Student: I want to learn what helps an antibody fragment (Fv) hold this target, a helix-turn-helix transcriptional regulator from Micrococcales, perhaps only one domain of it: MTTSISISRPTLNSIAERLAAIERDISSTRVPVLDSLLTPPALAGQLDVTERTLSEWRITGRGPAFIRLGKTVRYRSAAVEAWLLSQEHRSTSEEVRY
The starting binder pairs a heavy chain (HC) with a light chain (LC): VH: QVQLQQSGSELVRPGASVKLSCKASGYSDTDLGIHWVKQRPGQGLEWIGTIDLIDGNTYYDEKFKNKATLTVDTSSSTAFMQLSSLTSEDSAVYFCTRRVEDYGTNLPYDYWGQGTLVTVSA VL: QAVVTQESALTTSPGETVTLTCRSSTGAVTTNNYVNWVQEKPDHFFTGLIGDTSNRVPGVPARFSGSLIGHKAALTITGAQTEDESVYFCALWVNFKQVFGGGTKLTVL

This is the structural model for those sequences.
């Protein structure tokens, strides 16, 4: 584009908004690096708990974050890892503040 | 927008049963549980239990296991709580509440129904 | 059995920072208690504020934050406003169930 155009402030803001929307669309349409998805049986095995325990965690708002795909449940391995880290006590400085 | 609409007030006799309803609307398929909470006049809140709207699985406070029965009608997105063998201790306002799931977060108790007053009177 | 304890009442002024706390009789409050904070306005108007210790419900003002401080859960209101006058409940997962605190009446004068 070789033609110079005088652009008003509202036009520049609209262009910025369109660029932000395009960046979101590119990010959302990129095939993301697919996180490993765990089934409830697989996760139960890895955590040495029952599938009933996982179900109870889901309905009570405990445990790892999960994704419901229709009637199917899946766990992102990153979400499980984040949850496991939140369950660890590393130092007293995280628990005590005076 | 999520709405939880509860059934109207109940005036019942001791020993009777009552069935309360909580109709969910404006939600996504990712909303999983309806929790039930009891509030007696001038007192705090007591958690009764929860039911999954998709598969009907339940989890109760042991205190309420023989008092409350949670069920769901998935076709109408309506949760129910039946209270049995009513006594004056069961007079309270009963709330239903649920959460909207977002990726990587659980936000239970984000939306609440208006409450249903149950009065047990001889 | 498990008792969850909150301040019964707190008073603050517009623009001040106030912190409400939530303690468990069973021990220190951790992320394993999955702390929730709920606001009650008059006529039983309940809304959620914070879930899973620190996650703000969408639409809740940024002045509300949840954390763990010492052995307690905390709800901090940074720059309190007059409309923040309410009763605030915490809820903890303790001993196989959710246990609510008794509620804190916050007055903003």
Which part of the target is in play, and how far can the answers be trusted?

Tutor: The site runs along a helix with Arg52, Ser55, Glu56, Arg58, Ile59 and Thr60, through a loop with Gly61, Arg62 and Phe66, to Arg68, Gly70, Lys71 and Val73. Ser86, Gln87 and the tail residues Val96, Arg97 and Tyr98 complete it. It is rich in positive charge, with greasy spots at Ile59 and Phe66. Every structure and every outcome here is computed by a prediction model; no assay has measured any binding. Numbering simply counts along each chain.

Student: The first variant combines HC Gly33→Ala in CDR-H1, HC Ile54→Leu in CDR-H2 and HC Arg99→Phe in CDR-H3. The start has no reliable predicted placement, so I can't say what the old residues touch. Can this trio be regarded as beneficial for engagement of the target?

Tutor: Yes, it is predicted to be beneficial, and it becomes the incumbent. In the model, Ala33 and Phe99 both rest against target Ile59, Phe99 also meets Gly61, and Leu54 lies along Lys71. A likely reason is that position 99 trades a positive charge for an aromatic ring beside a greasy residue, on a site already crowded with arginines. The three replacements arrive together, so none can claim the credit.

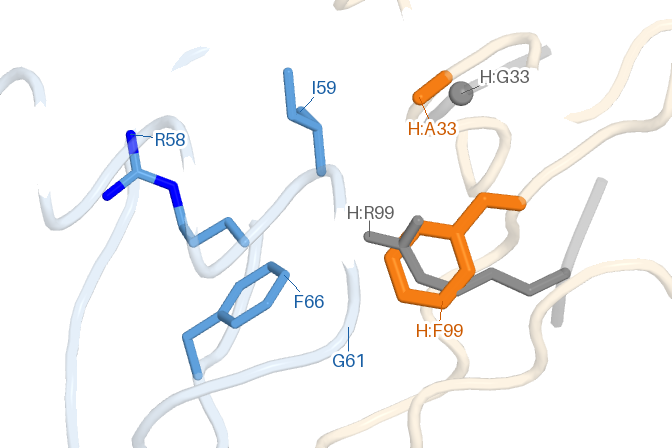
HC Arg99→Phe and HC Gly33→Ala, old side chains gray and new ones orange, with the target's Arg58, Ile59, Gly61 and Phe66 in blue. Only one of the repeated predictions is pictured each time, with dashes for its possible hydrogen bonds; a bond that most other predictions lack is treated as absent in the text.

Student: Next come HC Asn57→Ile in CDR-H2, where Asn57 hydrogen-bonds target Ser55, and LC Phe96→Asn in CDR-L3, where Phe96 lies against target Arg97 and Tyr98. I'm curious whether this leaves the target bound more firmly than the incumbent does.

Tutor: More firmly, by prediction, so both are carried forward. Ile57 now lies against target Arg52 and Ser55, while Asn96 only grazes Arg62. The pose shifts too: HC Asp52 gains a salt bridge with target Arg68, as HC Asp31 loses a backbone hydrogen bond to that same arginine. Ile57 may help by covering the carbon-rich part of Arg52, but the shift and the pairing blur the cause.

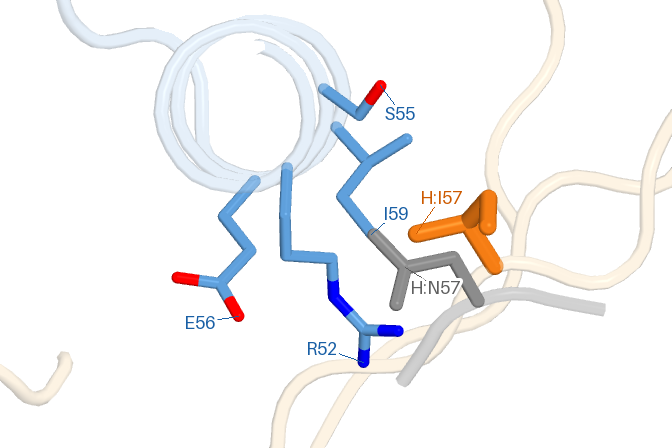
HC Asn57→Ile with the target's Arg52, Ser55, Glu56 and Ile59.

Student: Tell me whether HC Glu101→Val in CDR-H3 with LC Tyr34→His in CDR-L1 affects how the binder binds. Glu101 sits against target Phe66. Tyr34 covers Arg62 and hydrogen-bonds Trp83, Gln87 and the backbone of Gly63.

Tutor: It seems to: predicted binding improves, and this pair joins the incumbent. Val101 stays against Phe66, and His34 hydrogen-bonds the backbone of target Gly61 instead of Tyr34's partners. The pose moves again, bringing HC Phe99 back against Ile59. Valine is plausibly a better match than a charged glutamate for the greasy Phe66, though the histidine's share is unknown.

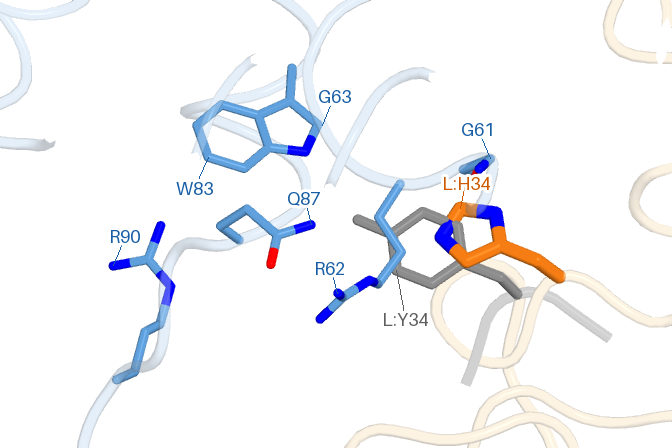
LC Tyr34→His with the target's Gly61, Arg62, Gly63, Trp83, Gln87 and Arg90.

Student: Can HC Asp31→Glu in CDR-H1 with HC Leu54→Ile in CDR-H2 be regarded as beneficial? Asp31 is only loosely near target Arg68, and Leu54 leans on that arginine.

Tutor: No, it is predicted to be inconsequential, so the incumbent stays. Glu31 finds no lasting contact, while Ile54 touches both Arg68 and Lys71. Both replacements are conservative, one acid for another and one greasy side chain for another, which probably explains the flat result.

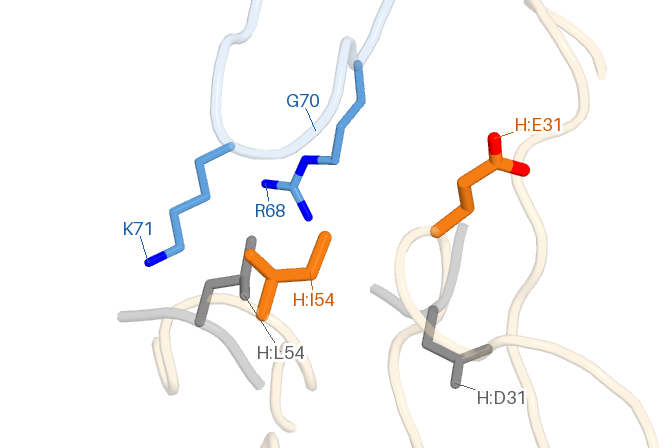
HC Leu54→Ile and HC Asp31→Glu with the target's Arg68, Gly70 and Lys71.

Student: Now HC Ala33→Glu in CDR-H1 and LC Asn32→Gly in CDR-L1. Ala33 nestles against target Ile59; Asn32 hydrogen-bonds Gln87 and the backbone of Ser86. Is the target held more firmly than by the incumbent?

Tutor: No, far less firmly in the prediction, and the incumbent stands. The model no longer places the binder reliably, so there are no new contacts to read. Putting a large, charged glutamate where a small alanine met Ile59 is a likely problem. The glycine's part can't be separated.

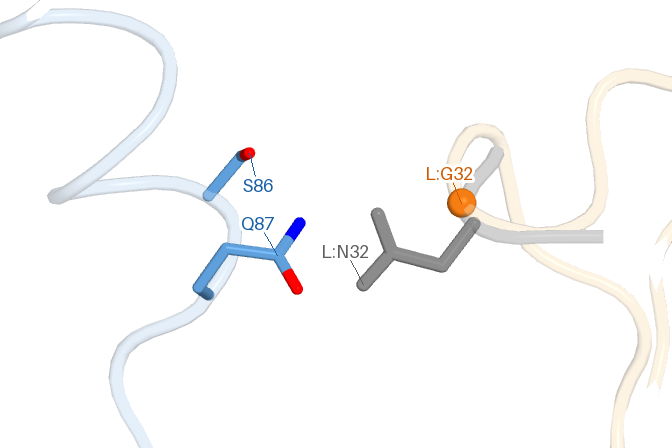
LC Asn32→Gly, the variant laid onto the earlier design's pose, with the target's Ser86 and Gln87.

Student: Tell me whether HC Asp29→Phe in CDR-H1 and LC Asn96→Phe in CDR-L3 matter. Asp29 has a faint contact with target Arg68, and Asn96 has one with Arg62.

Tutor: They seem to: predicted binding weakens greatly, and neither is kept. Again no trustworthy placement emerges. The old contacts are too slight to explain so large a drop. Perhaps the bulky rings fit poorly where smaller polar side chains sat, but which one does the harm is open.

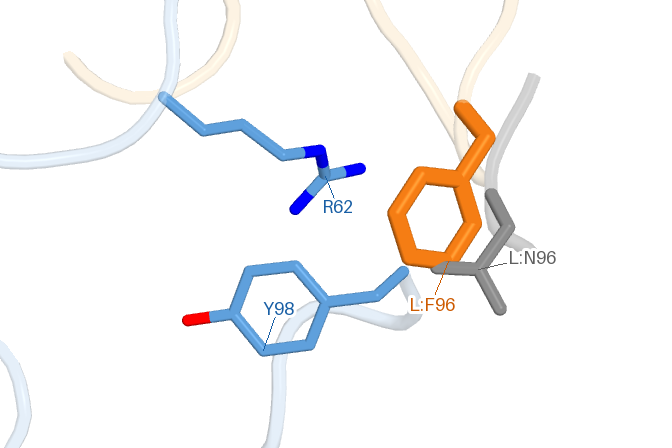
LC Asn96→Phe with the target's Arg62 and Tyr98.

Student: Can HC Ile57→Asn in CDR-H2 and HC Phe99→Thr in CDR-H3 be regarded as beneficial? Ile57 covers target Arg52 and Ser55; Phe99 lies against Ile59 and Gly61.

Tutor: No, the pair is predicted to be strongly detrimental, and the incumbent stays. Asn57 keeps only a light touch on Arg52 and Ser55, and Thr99 has no lasting contact. In the shifted pose, HC Asp52 and Asp55 gain hydrogen bonds to Ser55 and Leu54 reaches Lys71, but HC His35 loses its bond to the backbone of Ile59 and Tyr59 leaves Thr60. The loss of greasy surface at both positions is a fair suspect, and the new polar contacts don't make up for it.

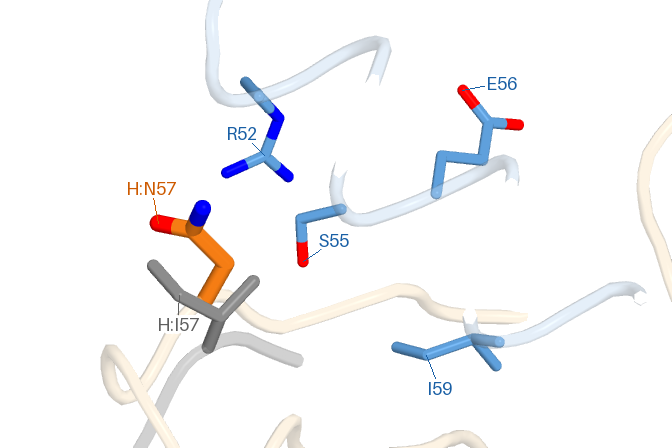
HC Ile57→Asn with the target's Arg52, Ser55, Glu56 and Ile59.

Student: What about HC Asp52→Pro in CDR-H2 with LC Ala28→Pro in CDR-L1? Asp52 now sits against target Ile59, and Ala28 has no steady contact. Does the target end up bound more firmly?

Tutor: Much less firmly, according to the model, so the incumbent remains. No dependable placement survives. Proline restricts the backbone, so either replacement may distort its loop; the contacts can't say which.

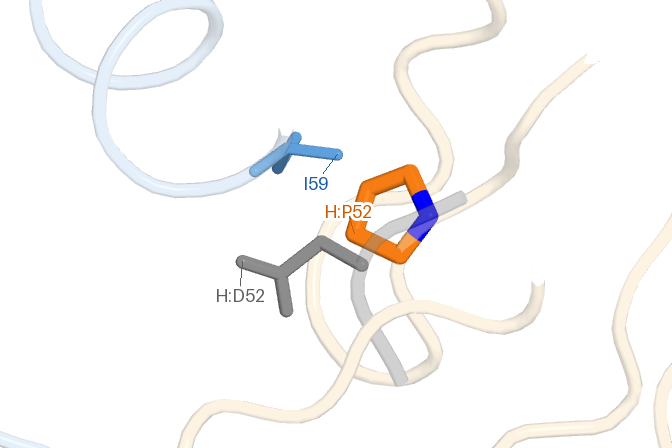
HC Asp52→Pro with the target's Ile59.

Student: Tell me whether HC Asp52→Ser in CDR-H2 with LC Trp93→Arg in CDR-L3 changes binding. Asp52 is against target Ile59, and Trp93 covers Thr60 and Arg62.

Tutor: It seems to: predicted binding weakens greatly, and the incumbent holds. Ser52 only brushes Ile59. Arg93 hydrogen-bonds the backbone of Gly61 but crowds Arg62, another positive charge. The pose shifts: HC Leu32 meets Arg58, HC Asp55 bonds Ser55 and LC Asn96 bonds Arg62, while HC Phe99 leaves Ile59 and Gly61 and LC Asn32 loses Gln87. Like charges meeting at Arg62 are a plausible cause, though Ser52 isn't cleared.

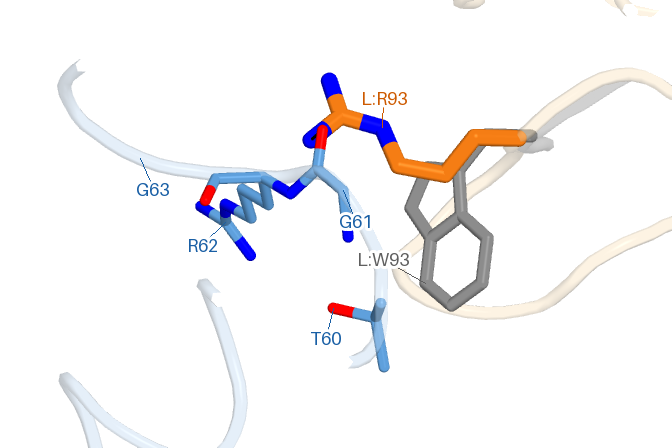
LC Trp93→Arg, the old binder laid onto the new pose, with the target's Thr60, Gly61, Arg62 and Gly63.

Student: Can HC Leu54→Glu with HC Ile57→Asp, both in CDR-H2, be regarded as beneficial? Leu54 leans on target Arg68, and Ile57 covers Arg52 and Ser55. Acids near all that positive charge sound appealing.

Tutor: They do, yet the prediction is strongly detrimental, and the incumbent stays. Glu54 lies along Lys71 and Asp57 hydrogen-bonds Ser55, so contacts do form. Probably they don't repay the greasy cover given up. The two acids come together, so the blame is shared.

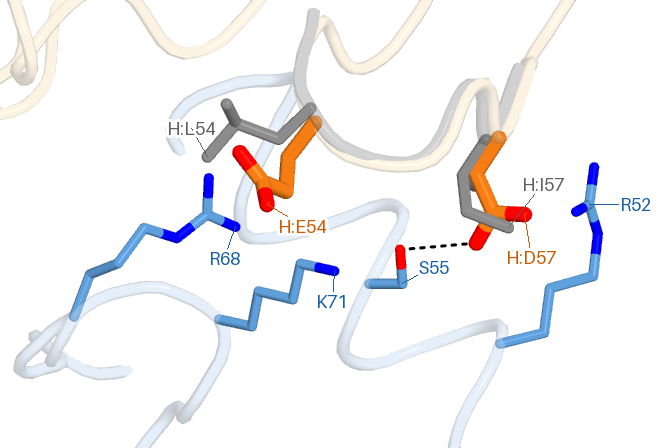
HC Ile57→Asp and HC Leu54→Glu, the old binder laid onto the new pose, with the target's Arg52, Ser55, Arg68 and Lys71.

Student: Next, HC Leu32→Glu in CDR-H1 and LC Asn32→Thr in CDR-L1. Leu32 fills in against target Ile59 and Phe66; Asn32 hydrogen-bonds Gln87 and the backbone of Ser86. More firmly bound, or less?

Tutor: Far less firmly, by prediction, so neither is adopted. Glu32 has no lasting contact, and Thr32 only skims Ser86 and Gln87. LC Asn96 gains a hydrogen bond to Arg62, which doesn't rescue the variant. A charged side chain is a poor partner for Ile59 and Phe66, which makes Glu32 a reasonable suspect, not a proven one.

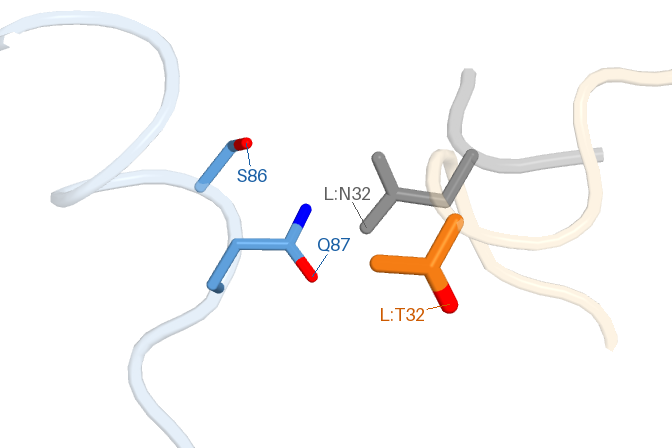
LC Asn32→Thr with the target's Ser86 and Gln87.

Student: Tell me whether HC Ile57→Thr in CDR-H2 with LC Ala28→Ser in CDR-L1 affects binding. Ile57 covers target Arg52 and Ser55; Ala28 has no steady contact.

Tutor: It doesn't appear to: the prediction is about level, and the incumbent stays. Thr57 sits against Ser55 and Ile59, and Ser28 still touches nothing steadily. Elsewhere HC Leu54 reaches Lys71, and LC Trp93 and Asn96 gain hydrogen bonds, to the Thr60 backbone and to Arg62. Threonine is part greasy, which may be why it can stand in for isoleucine.

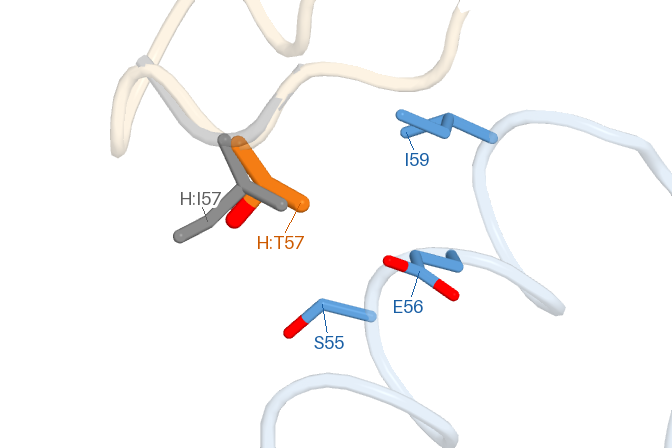
HC Ile57→Thr, the old binder laid onto the new pose, with the target's Ser55, Glu56 and Ile59.

Student: Can HC Leu32→Ile in CDR-H1 with HC Phe99→Thr in CDR-H3 be regarded as beneficial? Leu32 touches target Ile59 and Phe66, and Phe99 touches Ile59 and Gly61.

Tutor: No, it is predicted to be strongly detrimental, and the incumbent stands. The placement becomes unreliable. Leucine to isoleucine keeps the greasy character, so losing the aromatic ring at 99 looks the likelier fault, but the pair isn't separated.

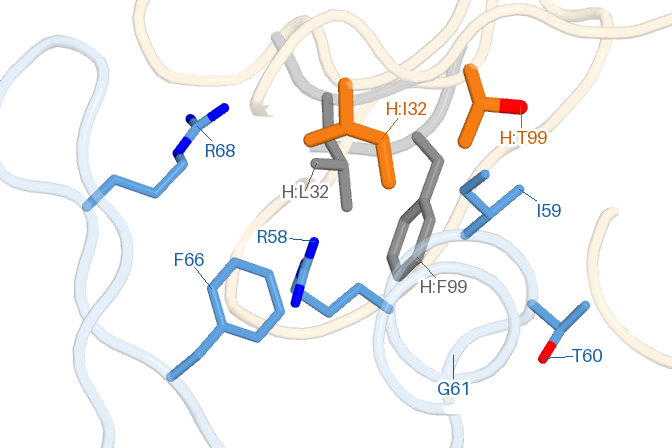
HC Leu32→Ile and HC Phe99→Thr with the target's Arg58, Ile59, Thr60, Gly61, Phe66 and Arg68.

Student: Then HC Thr30→Trp in CDR-H1 and HC Thr50→Lys in CDR-H2. Thr30 has no steady contact, while Thr50 sits against target Ile59. Is the hold firmer than the incumbent's?

Tutor: No, far less firm in the prediction, and the incumbent remains. Once more there is no reliable placement to inspect. A long, charged lysine facing greasy Ile59 is a plausible cause, but the bulky tryptophan may contribute.

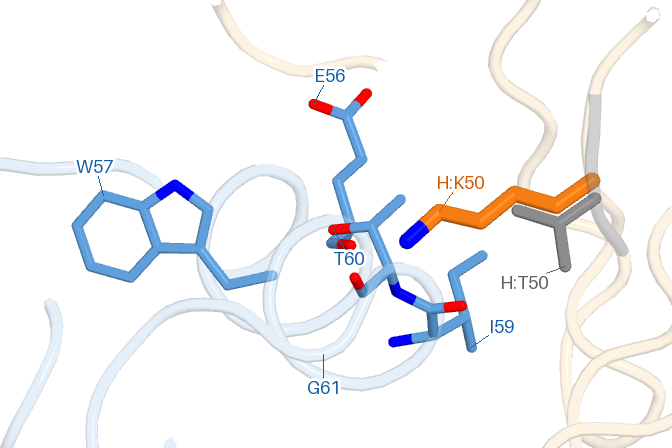
HC Thr50→Lys, the variant laid onto the earlier design's pose, with the target's Glu56, Trp57, Ile59, Thr60 and Gly61.

Student: Tell me whether HC Asp52→Gly in CDR-H2 with LC Asn32→Met in CDR-L1 affects binding. Asp52 sits against target Ile59; Asn32 hydrogen-bonds Gln87 and the backbone of Ser86.

Tutor: It seems to: predicted binding improves, and the pair is carried forward. Gly52 hardly meets Ile59, but Met32 lies against target Tyr98. HC Leu32 also reaches Arg58, Leu54 reaches Lys71, and Asp55 hydrogen-bonds Ser55. Greasy methionine against an aromatic ring is a sensible match, though the glycine may matter as well.

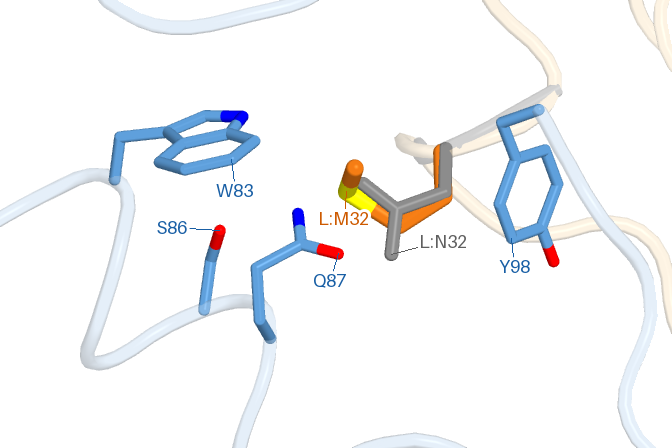
LC Asn32→Met, the old binder laid onto the new pose, with the target's Trp83, Ser86, Gln87 and Tyr98.

Student: So which design finishes as the best?

Tutor: This last one, predicted to be far better than the start, with moderate confidence in its interface: VH: QVQLQQSGSELVRPGASVKLSCKASGYSDTDLAIHWVKQRPGQGLEWIGTIGLLDGITYYDEKFKNKATLTVDTSSSTAFMQLSSLTSEDSAVYFCTRFVVDYGTNLPYDYWGQGTLVTVSA VL: QAVVTQESALTTSPGETVTLTCRSSTGAVTTMNHVNWVQEKPDHFFTGLIGDTSNRVPGVPARFSGSLIGHKAALTITGAQTEDESVYFCALWVNNKQVFGGGTKLTVL

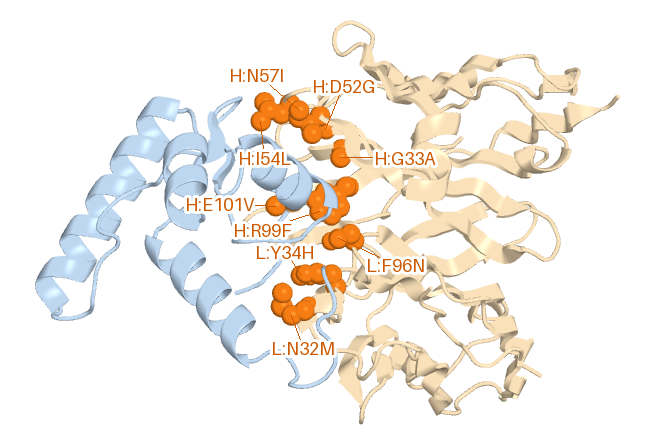
The whole final complex, target pale blue and binder pale orange, with the side chains that differ from the start as orange spheres.

Student: What does this target want from a binder?

Tutor: The predictions favor a greasy core around target Ile59 and Phe66. On HC, that means leucine at 32, a small alanine at 33, an aromatic at 99 and valine at 101. Glutamate at 32 or 33, lysine at 50 and threonine at 99 appear only in variants that fall far behind, always with a partner replacement.

In CDR-H2, position 54 wants a greasy side chain along Arg68 and Lys71, and leucine or isoleucine seems to serve. Position 57 suits isoleucine or threonine; asparagine and aspartate look weaker, again in combinations. Position 52 needs no acid, since glycine sits in the best design, but proline is a risk.

Around that core lie polar contacts: HC His35 to the backbone of Ile59, HC Asp55 to Ser55, and HC Asn106 and LC His34 to the backbone of Gly61. Of these, only LC 34 was ever varied, so the others are sensible to keep rather than proven essential.

On LC, the predictions favor methionine at 32 against Tyr98, tryptophan at 93 over Thr60 and Arg62, and asparagine at 96 bonding Arg62. Avoid adding positive charge beside Arg62. And don't assume that an acid near an arginine or lysine will pay: here, shape and greasy cover seem to count for more.